The target is a MarR family transcriptional regulator from Chloroflexota: MARPDFFDVRQCVCAALRHADRAITQTYDEILAPSGLHITQFTLLAGLAQAAPISINRLAELMGMDRTTLTRNLGPLRQQGWVRVEEGEDHRVRVVTLTEEGKQVLAQAMPFWQQAQKQMIQQLGLEHVEALLAELSTAVESRH

The starting binder is a nanobody, numbered sequentially along its chain: EVQLVESGGGLVQAGGSLRLSCVASGITISGSLMAWYRQPPGNERDWVATIFDGVTVYADSVKGRFTVSRDNAKNTLYLQMNSLEPEDTATYYCWDLKHNIWGQGTLVTVSS

The two are predicted to dock like this:
């Protein structure tokens, strides 16, 4: 064993990421609160703005979610009238679209999301945020 | 080669008007969520306005003075700026959500 620091349980990469995820999510949710969206709802609506109309399976791939998690996250958006989930031309395919109300809430949320991004930059520094995003992308891509 | 190119900036007196254009090439912008941002000298980039299909939303500082619109036939986003104030001095950028691309910016200088 060459370096015990790499086997220190306090240096678990997975645990560190989950802790950071919880802390950053809380910060984004607080900043987004006046828009009526949580950050997970914002990112899902933004993904739909990029790609809808889109099947549930393709949306799950796009968002990096399993289908069950995606379906659970779509429920509140559907209830609010922000998205529609309907049968496609193939009756076994479910297609997700944004409603006019969904477009409105996303457009109104953009400035709050930008405020959250700016706060991360102010707290960590631009170079550290850029480095963090690069390392996270590498971690995701390293799964073969 | 996907790009957004802003134009129409320049020097204008307070109270004046300008119309900015953002021409897209290599993509179709119809129906997309697009936005205008501005970066005042020495400051961070700030949100100005968003258009998504027929929905428009504006920053409080420009509401009633600025209008965002889109001409799908020309693949062009516009920002009509009226009643300009010196505080509107900035480099203005357009942005497209779907492709996550920015234009190069166009400078607007409002003199008192």

Every structure and binding outcome described here comes from computational prediction rather than measurement.

Does the K98L variant hold onto the target as well as the starting design? No, it is predicted to hold on far less well. The binder's K98, in CDR3, only grazes target Q50, yet with leucine there the nanobody cannot be placed reliably. So faint a contact does not explain the loss. The starting sequence remains the working design.

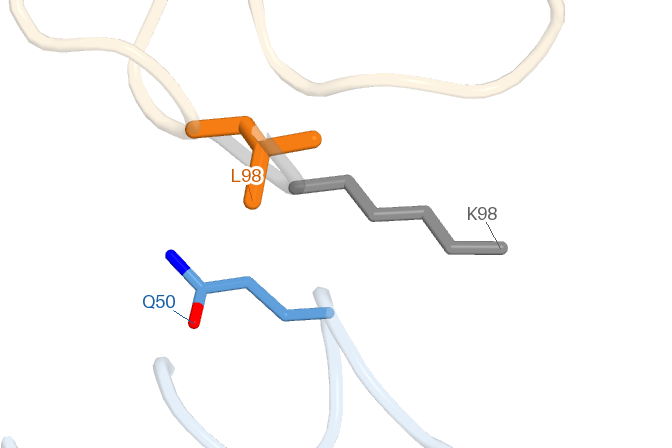
K98L is shown beside target Q50, with the old side chain in gray, the new one in orange and the target in blue. Dashes in these pictures mark polar contacts in a single prediction; a bond that most other predictions lack is treated as absent in the text.

Is the F52N and V57F variant an improvement over the working design? No, it is a predicted step backward. In CDR2, F52 rests against target A49, L98 and K103, and V57 against target A107 and Q108. The variant has no dependable binding arrangement. Polar asparagine may suit the first patch poorly, or phenylalanine may crowd the second.

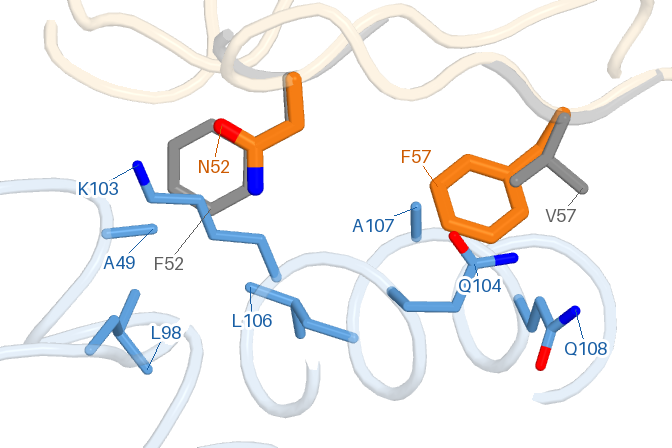
F52N and V57F are overlaid on the earlier pose, near target A49, L98, K103, A107 and Q108.

Is the interaction likely to be reinforced by F52G, V55F and V57A? No, it is expected to be badly undermined. Glycine removes the ring that meets target A49, L98 and K103, alanine trims the side chain facing A107 and Q108, and phenylalanine adds bulk beside Q104. No convincing complex emerges, and any of the three could be responsible.

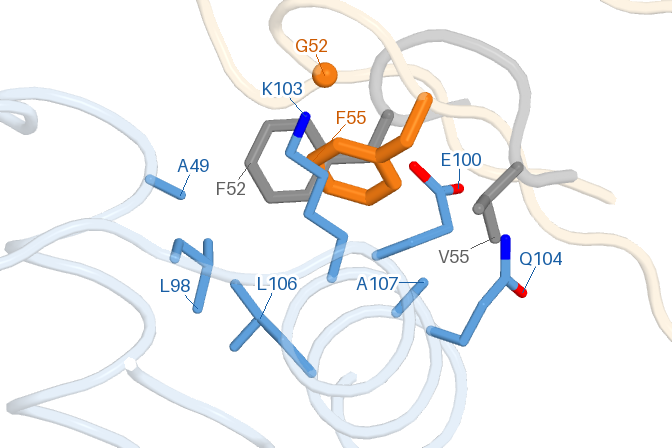
F52G and V55F are shown with target A49, L98, K103 and Q104.

Quick check on K98Y: gain, loss or wash? A large predicted loss. Tyrosine replaces the lysine that brushes target Q50, and the binder's placement becomes uncertain. Since leucine fares similarly, the charge or flexibility of lysine may matter, though the contacts do not show how.

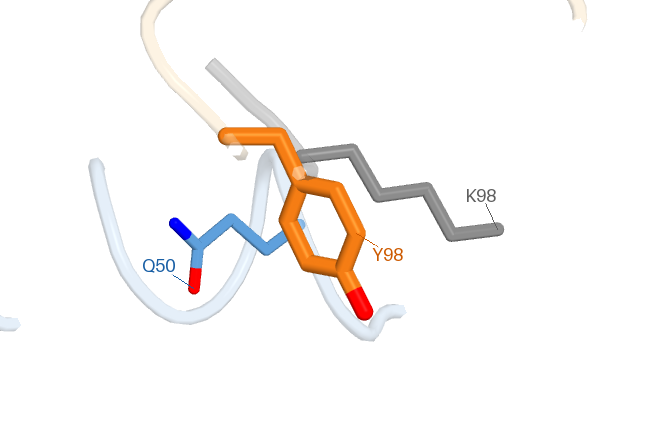
K98Y is shown beside target Q50.

Does T50R weaken or strengthen the binder's grip? It greatly weakens the modelled grip. The binder's small T50 sits against A107 on a target helix, and the arginine variant finds no settled position. Alanine lets a partner approach closely, so there is probably little room for a long, charged side chain.

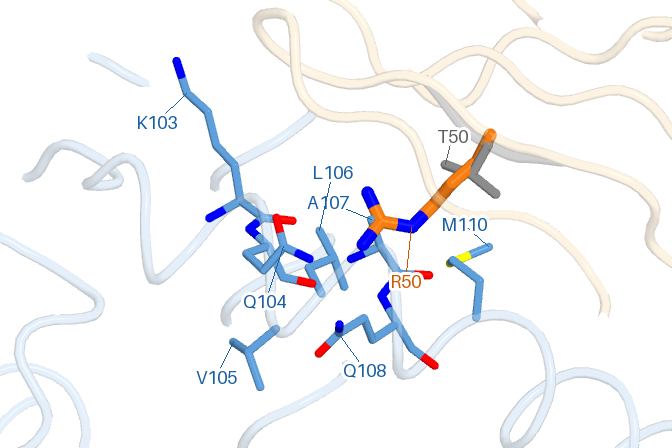
T50R is overlaid on the earlier pose, near target L106, A107 and M110.

With V55R, does the binder hold on as well as before? No, its predicted hold is much poorer. V55 lies against target Q104, whereas the variant yields no trustworthy arrangement. Arginine may be too long here, and its positive charge may be unwelcome near target K103.

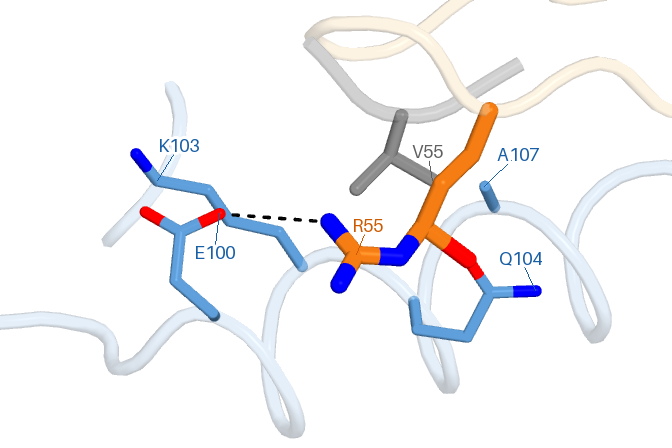
V55R is shown with target E100, K103, Q104 and A107.

Do L33Y and F52M improve on the working design? No, they are computed to be a long step backward. L33, in CDR1, meets target L106, while F52 covers target A49, L98 and K103. With both replaced, the interface cannot be defined reliably. Tyrosine may overfill the leucine's space, but its effect cannot be separated from that of methionine.

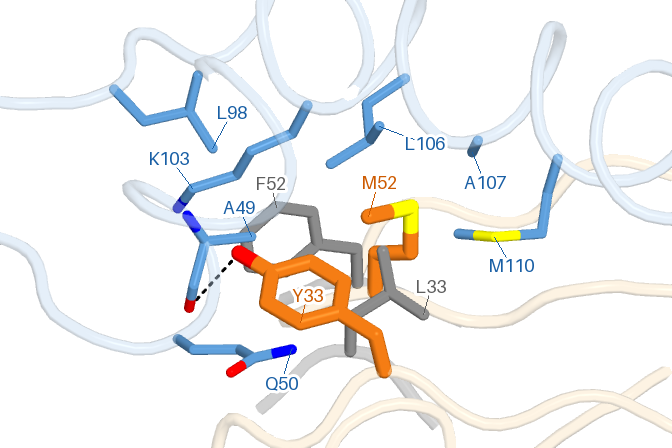
L33Y and F52M are shown with target A49, L98, K103 and L106.

Is V57N likely to reinforce the interaction? No, it is predicted to undermine it. Valine offers a compact nonpolar surface to target A107 and Q108, and with asparagine the docking is uncertain. An amide here may have to shed water without gaining hydrogen bonds in return.

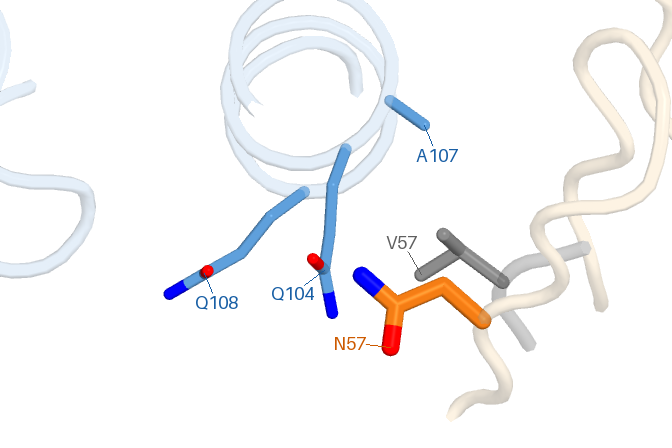
V57N is shown with target Q104, A107 and Q108.

Is V57Q a gain, a loss or a wash? A predicted loss. The longer amide also leaves the binder without a clear seat, where valine lies against target A107 and Q108. Together, the two single mutations suggest that this stretch of helix prefers a nonpolar partner.

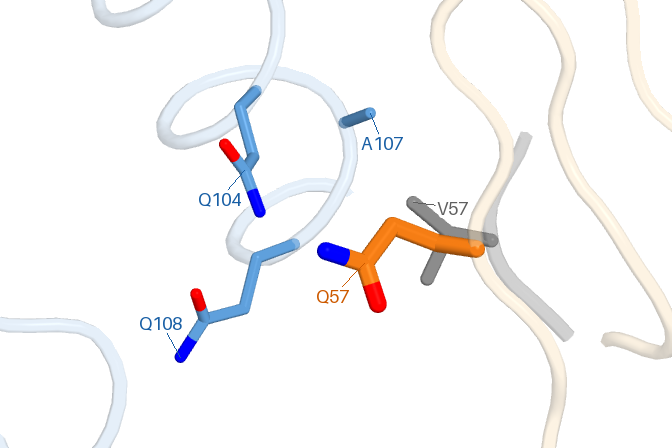
V57Q is shown with target Q104, A107 and Q108.

Do V55I and V57I weaken or strengthen the grip? Neither, the modelled grip is essentially unchanged. I55 reaches target K103 as well as Q104, and I57 keeps A107 and Q108. Elsewhere, binder L33 gains target M110, while binder L97 loses its packing against target Q50. Slightly larger branched side chains seem tolerated, but the working design stays as it is.

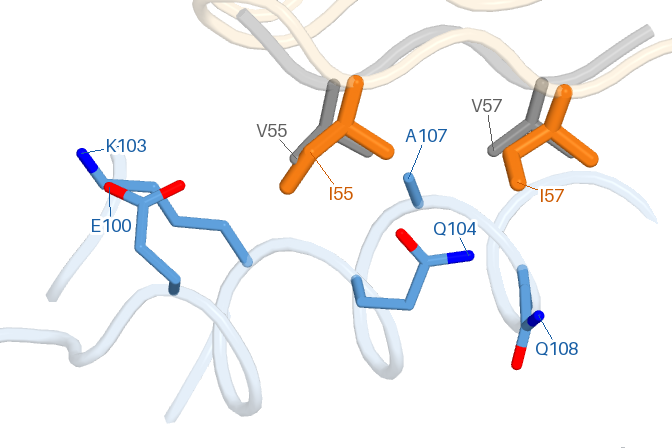
V55I and V57I are shown with target K103, Q104, A107 and Q108.

Does the F52Y and V55I variant hold onto the target as well as before? Yes, and it is predicted to hold even better. Y52 preserves the ring's contacts with target A49, L98 and K103, I55 adds K103 to Q104, and binder L33 picks up target M110. Fuller packing may explain the gain, though neither mutation is tested alone. Both enter the working design.

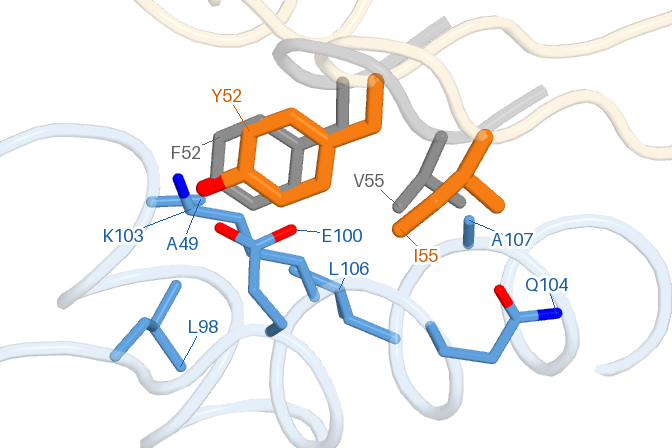
F52Y and V55I are shown with target A49, L98, K103 and Q104.

Is the Y52L and G54S variant an improvement? No, it is a large predicted step backward. L52 keeps target K103 but loses target A49 and L98, and binder position 54 makes no steady contact as glycine or serine. The lost packing may matter in this setting, or serine may alter the loop's shape; the pair leaves the cause open.

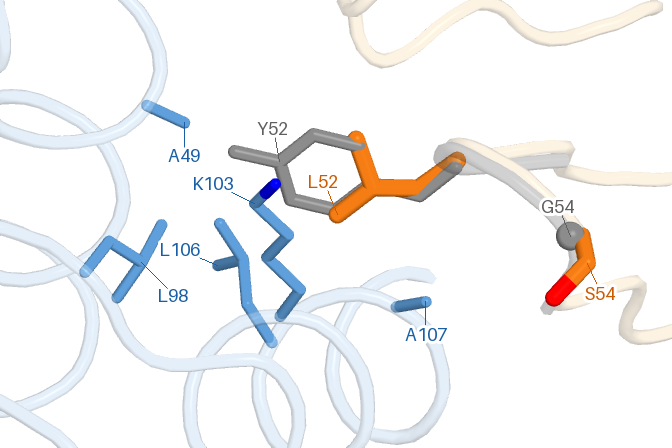
Y52L and G54S are shown with target A49, L98 and K103.

Are Y52V, I55N and V57H likely to reinforce the interaction? No, they are expected to undermine it severely. The original side chains together cover target A49, L98, K103, Q104, A107 and Q108, and the variant has no reliable fit. Shrinking one while making two more polar probably strips too much nonpolar surface from CDR2.

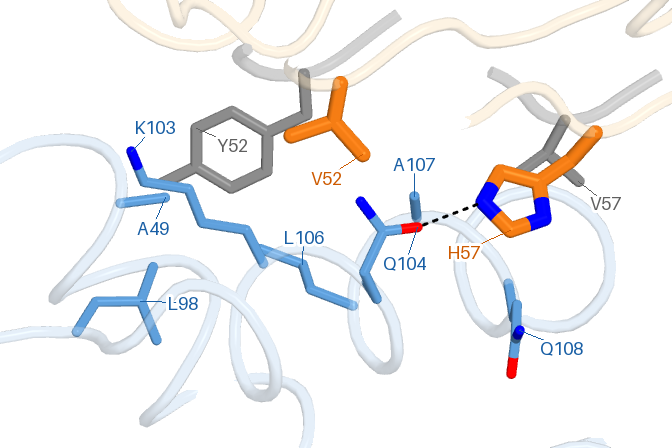
Y52V and V57H are shown with target A49, L98, K103, A107 and Q108.

What about I55V, L97F and N100D: gain, loss or wash? A predicted gain. In CDR3, L97 touches target Q50 and forms a backbone hydrogen bond with it; F97 lacks that bond but spans target A46, Q50 and M110. V55 retains target K103 and Q104, and binder D100, like the asparagine before it, has no steady contact. Binder W95 gains target W113 and Q114, and the salt bridge to target K118 passes from binder D46 to E44. The ring's broader packing is a plausible cause, though it is not isolated. All three mutations are carried forward.

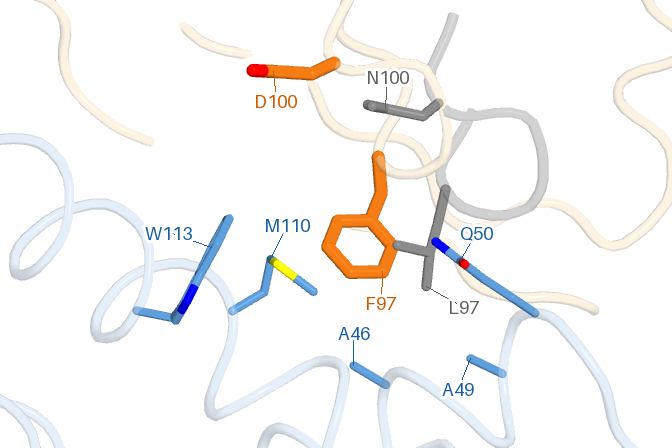
L97F and N100D are shown with target A46, Q50, M110 and W113.

Do F97I and K98F weaken or strengthen the grip? They sharply weaken the predicted grip. The binder gives up both the ring against target A46, Q50 and M110 and the lysine skimming Q50, and its position becomes unclear. Either change could hurt, and the result agrees with the earlier losses for uncharged residues at binder position 98.

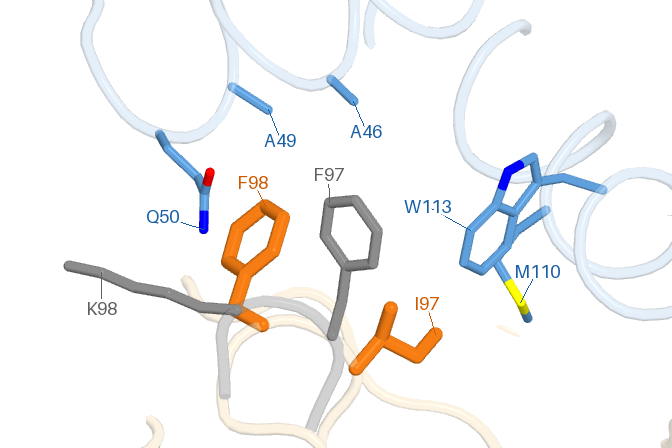
F97I and K98F are shown with target A46, Q50 and M110.

Does the L33R and V55A variant hold on as well as the working design? No, its computed hold is far weaker. L33 lies against target L106 and M110, and V55 against K103 and Q104, but the variant gives no credible complex. Placing a charge against leucine and methionine is probably costly, and the smaller alanine may add to the loss.

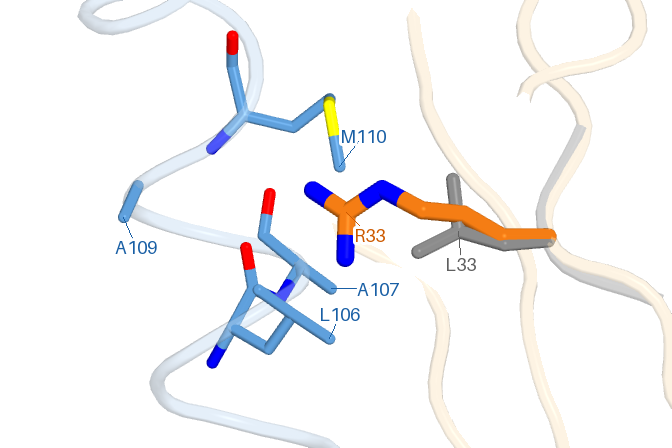
L33R is overlaid on the earlier pose, near target L106 and M110.

Is Y52L alone an improvement over the working design? Yes, a predicted improvement, and it is kept. Y52 by now touches target A49, L98, K103 and L106, and leucine retains all but L98. Binder T50 gains target M110 and binder F97 gains target F42, suggesting that the smaller side chain lets the surfaces settle together differently. The earlier variant with Y52L also carries G54S and has other residues at 55, 97 and 100, so context may explain the opposite outcomes.

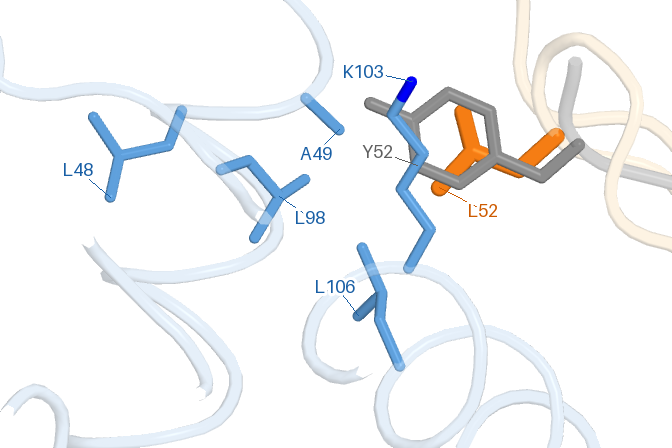
Y52L is shown with target A49, L98, K103 and L106.

Is the interaction likely to be reinforced by T28I, G54S and K98R? No, it is predicted to stay about as it is. Binder position 28 has no steady contact either way, S54 only grazes target E100, and R98 leans on target Q50 as lysine now does. Arginine's retained charge may be why it is tolerated. These mutations are not adopted.

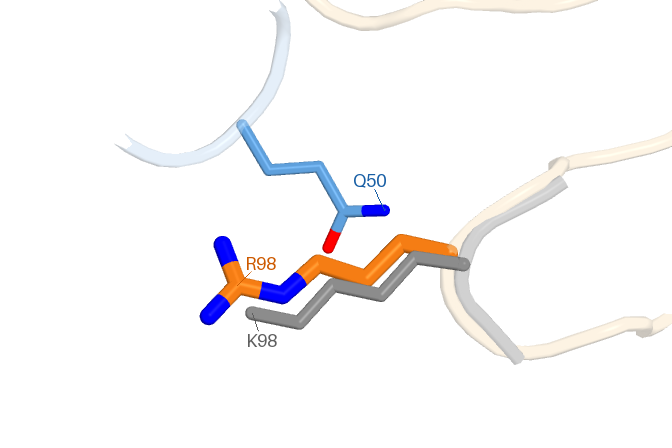
K98R is shown beside target Q50.

Which design comes out best overall? It is the working design with F52L, L97F and N100D relative to the start, position 55 having returned to valine. It is predicted to bind far better than the starting nanobody, with a confidently modelled interface.

Its sequence is: EVQLVESGGGLVQAGGSLRLSCVASGITISGSLMAWYRQPPGNERDWVATILDGVTVYADSVKGRFTVSRDNAKNTLYLQMNSLEPEDTATYYCWDFKHDIWGQGTLVTVSS

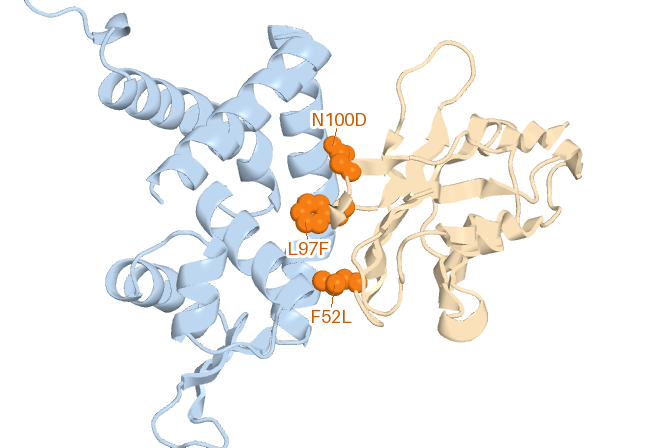
The whole final complex is shown with the target in pale blue, the binder in pale orange and the side chains that differ from the start as orange spheres.

What does this target want from a binder? The predictions favor compact, mostly nonpolar side chains along its helix from K103 to M110: binder L33 against L106 and M110, T50 against A107 and M110, V55 against K103 and Q104, and V57 against A107 and Q108. Isoleucine appears acceptable at 55 and 57. Binder position 52 needs substantial hydrophobic surface for target A49, K103 and L106, with leucine preferred to tyrosine in the final setting.

In CDR3, the favored design uses aromatic rings, with W95 against target M110, W113 and Q114, and F97 against target F42, A46 and W113. A long, positively charged residue is preferred at binder position 98, beside target Q50. Around these, binder Y37 and W47 meet target Q114 and P111, while binder D53 and E44 form salt bridges with target K103 and K118.

The predictions argue against arginine at binder positions 50 and 55, amides at 57, and leucine or aromatic residues at 98. Variants with very small or amide side chains at 52, or bulky or charged ones at 33, also fare poorly, although that evidence comes only from combined mutations.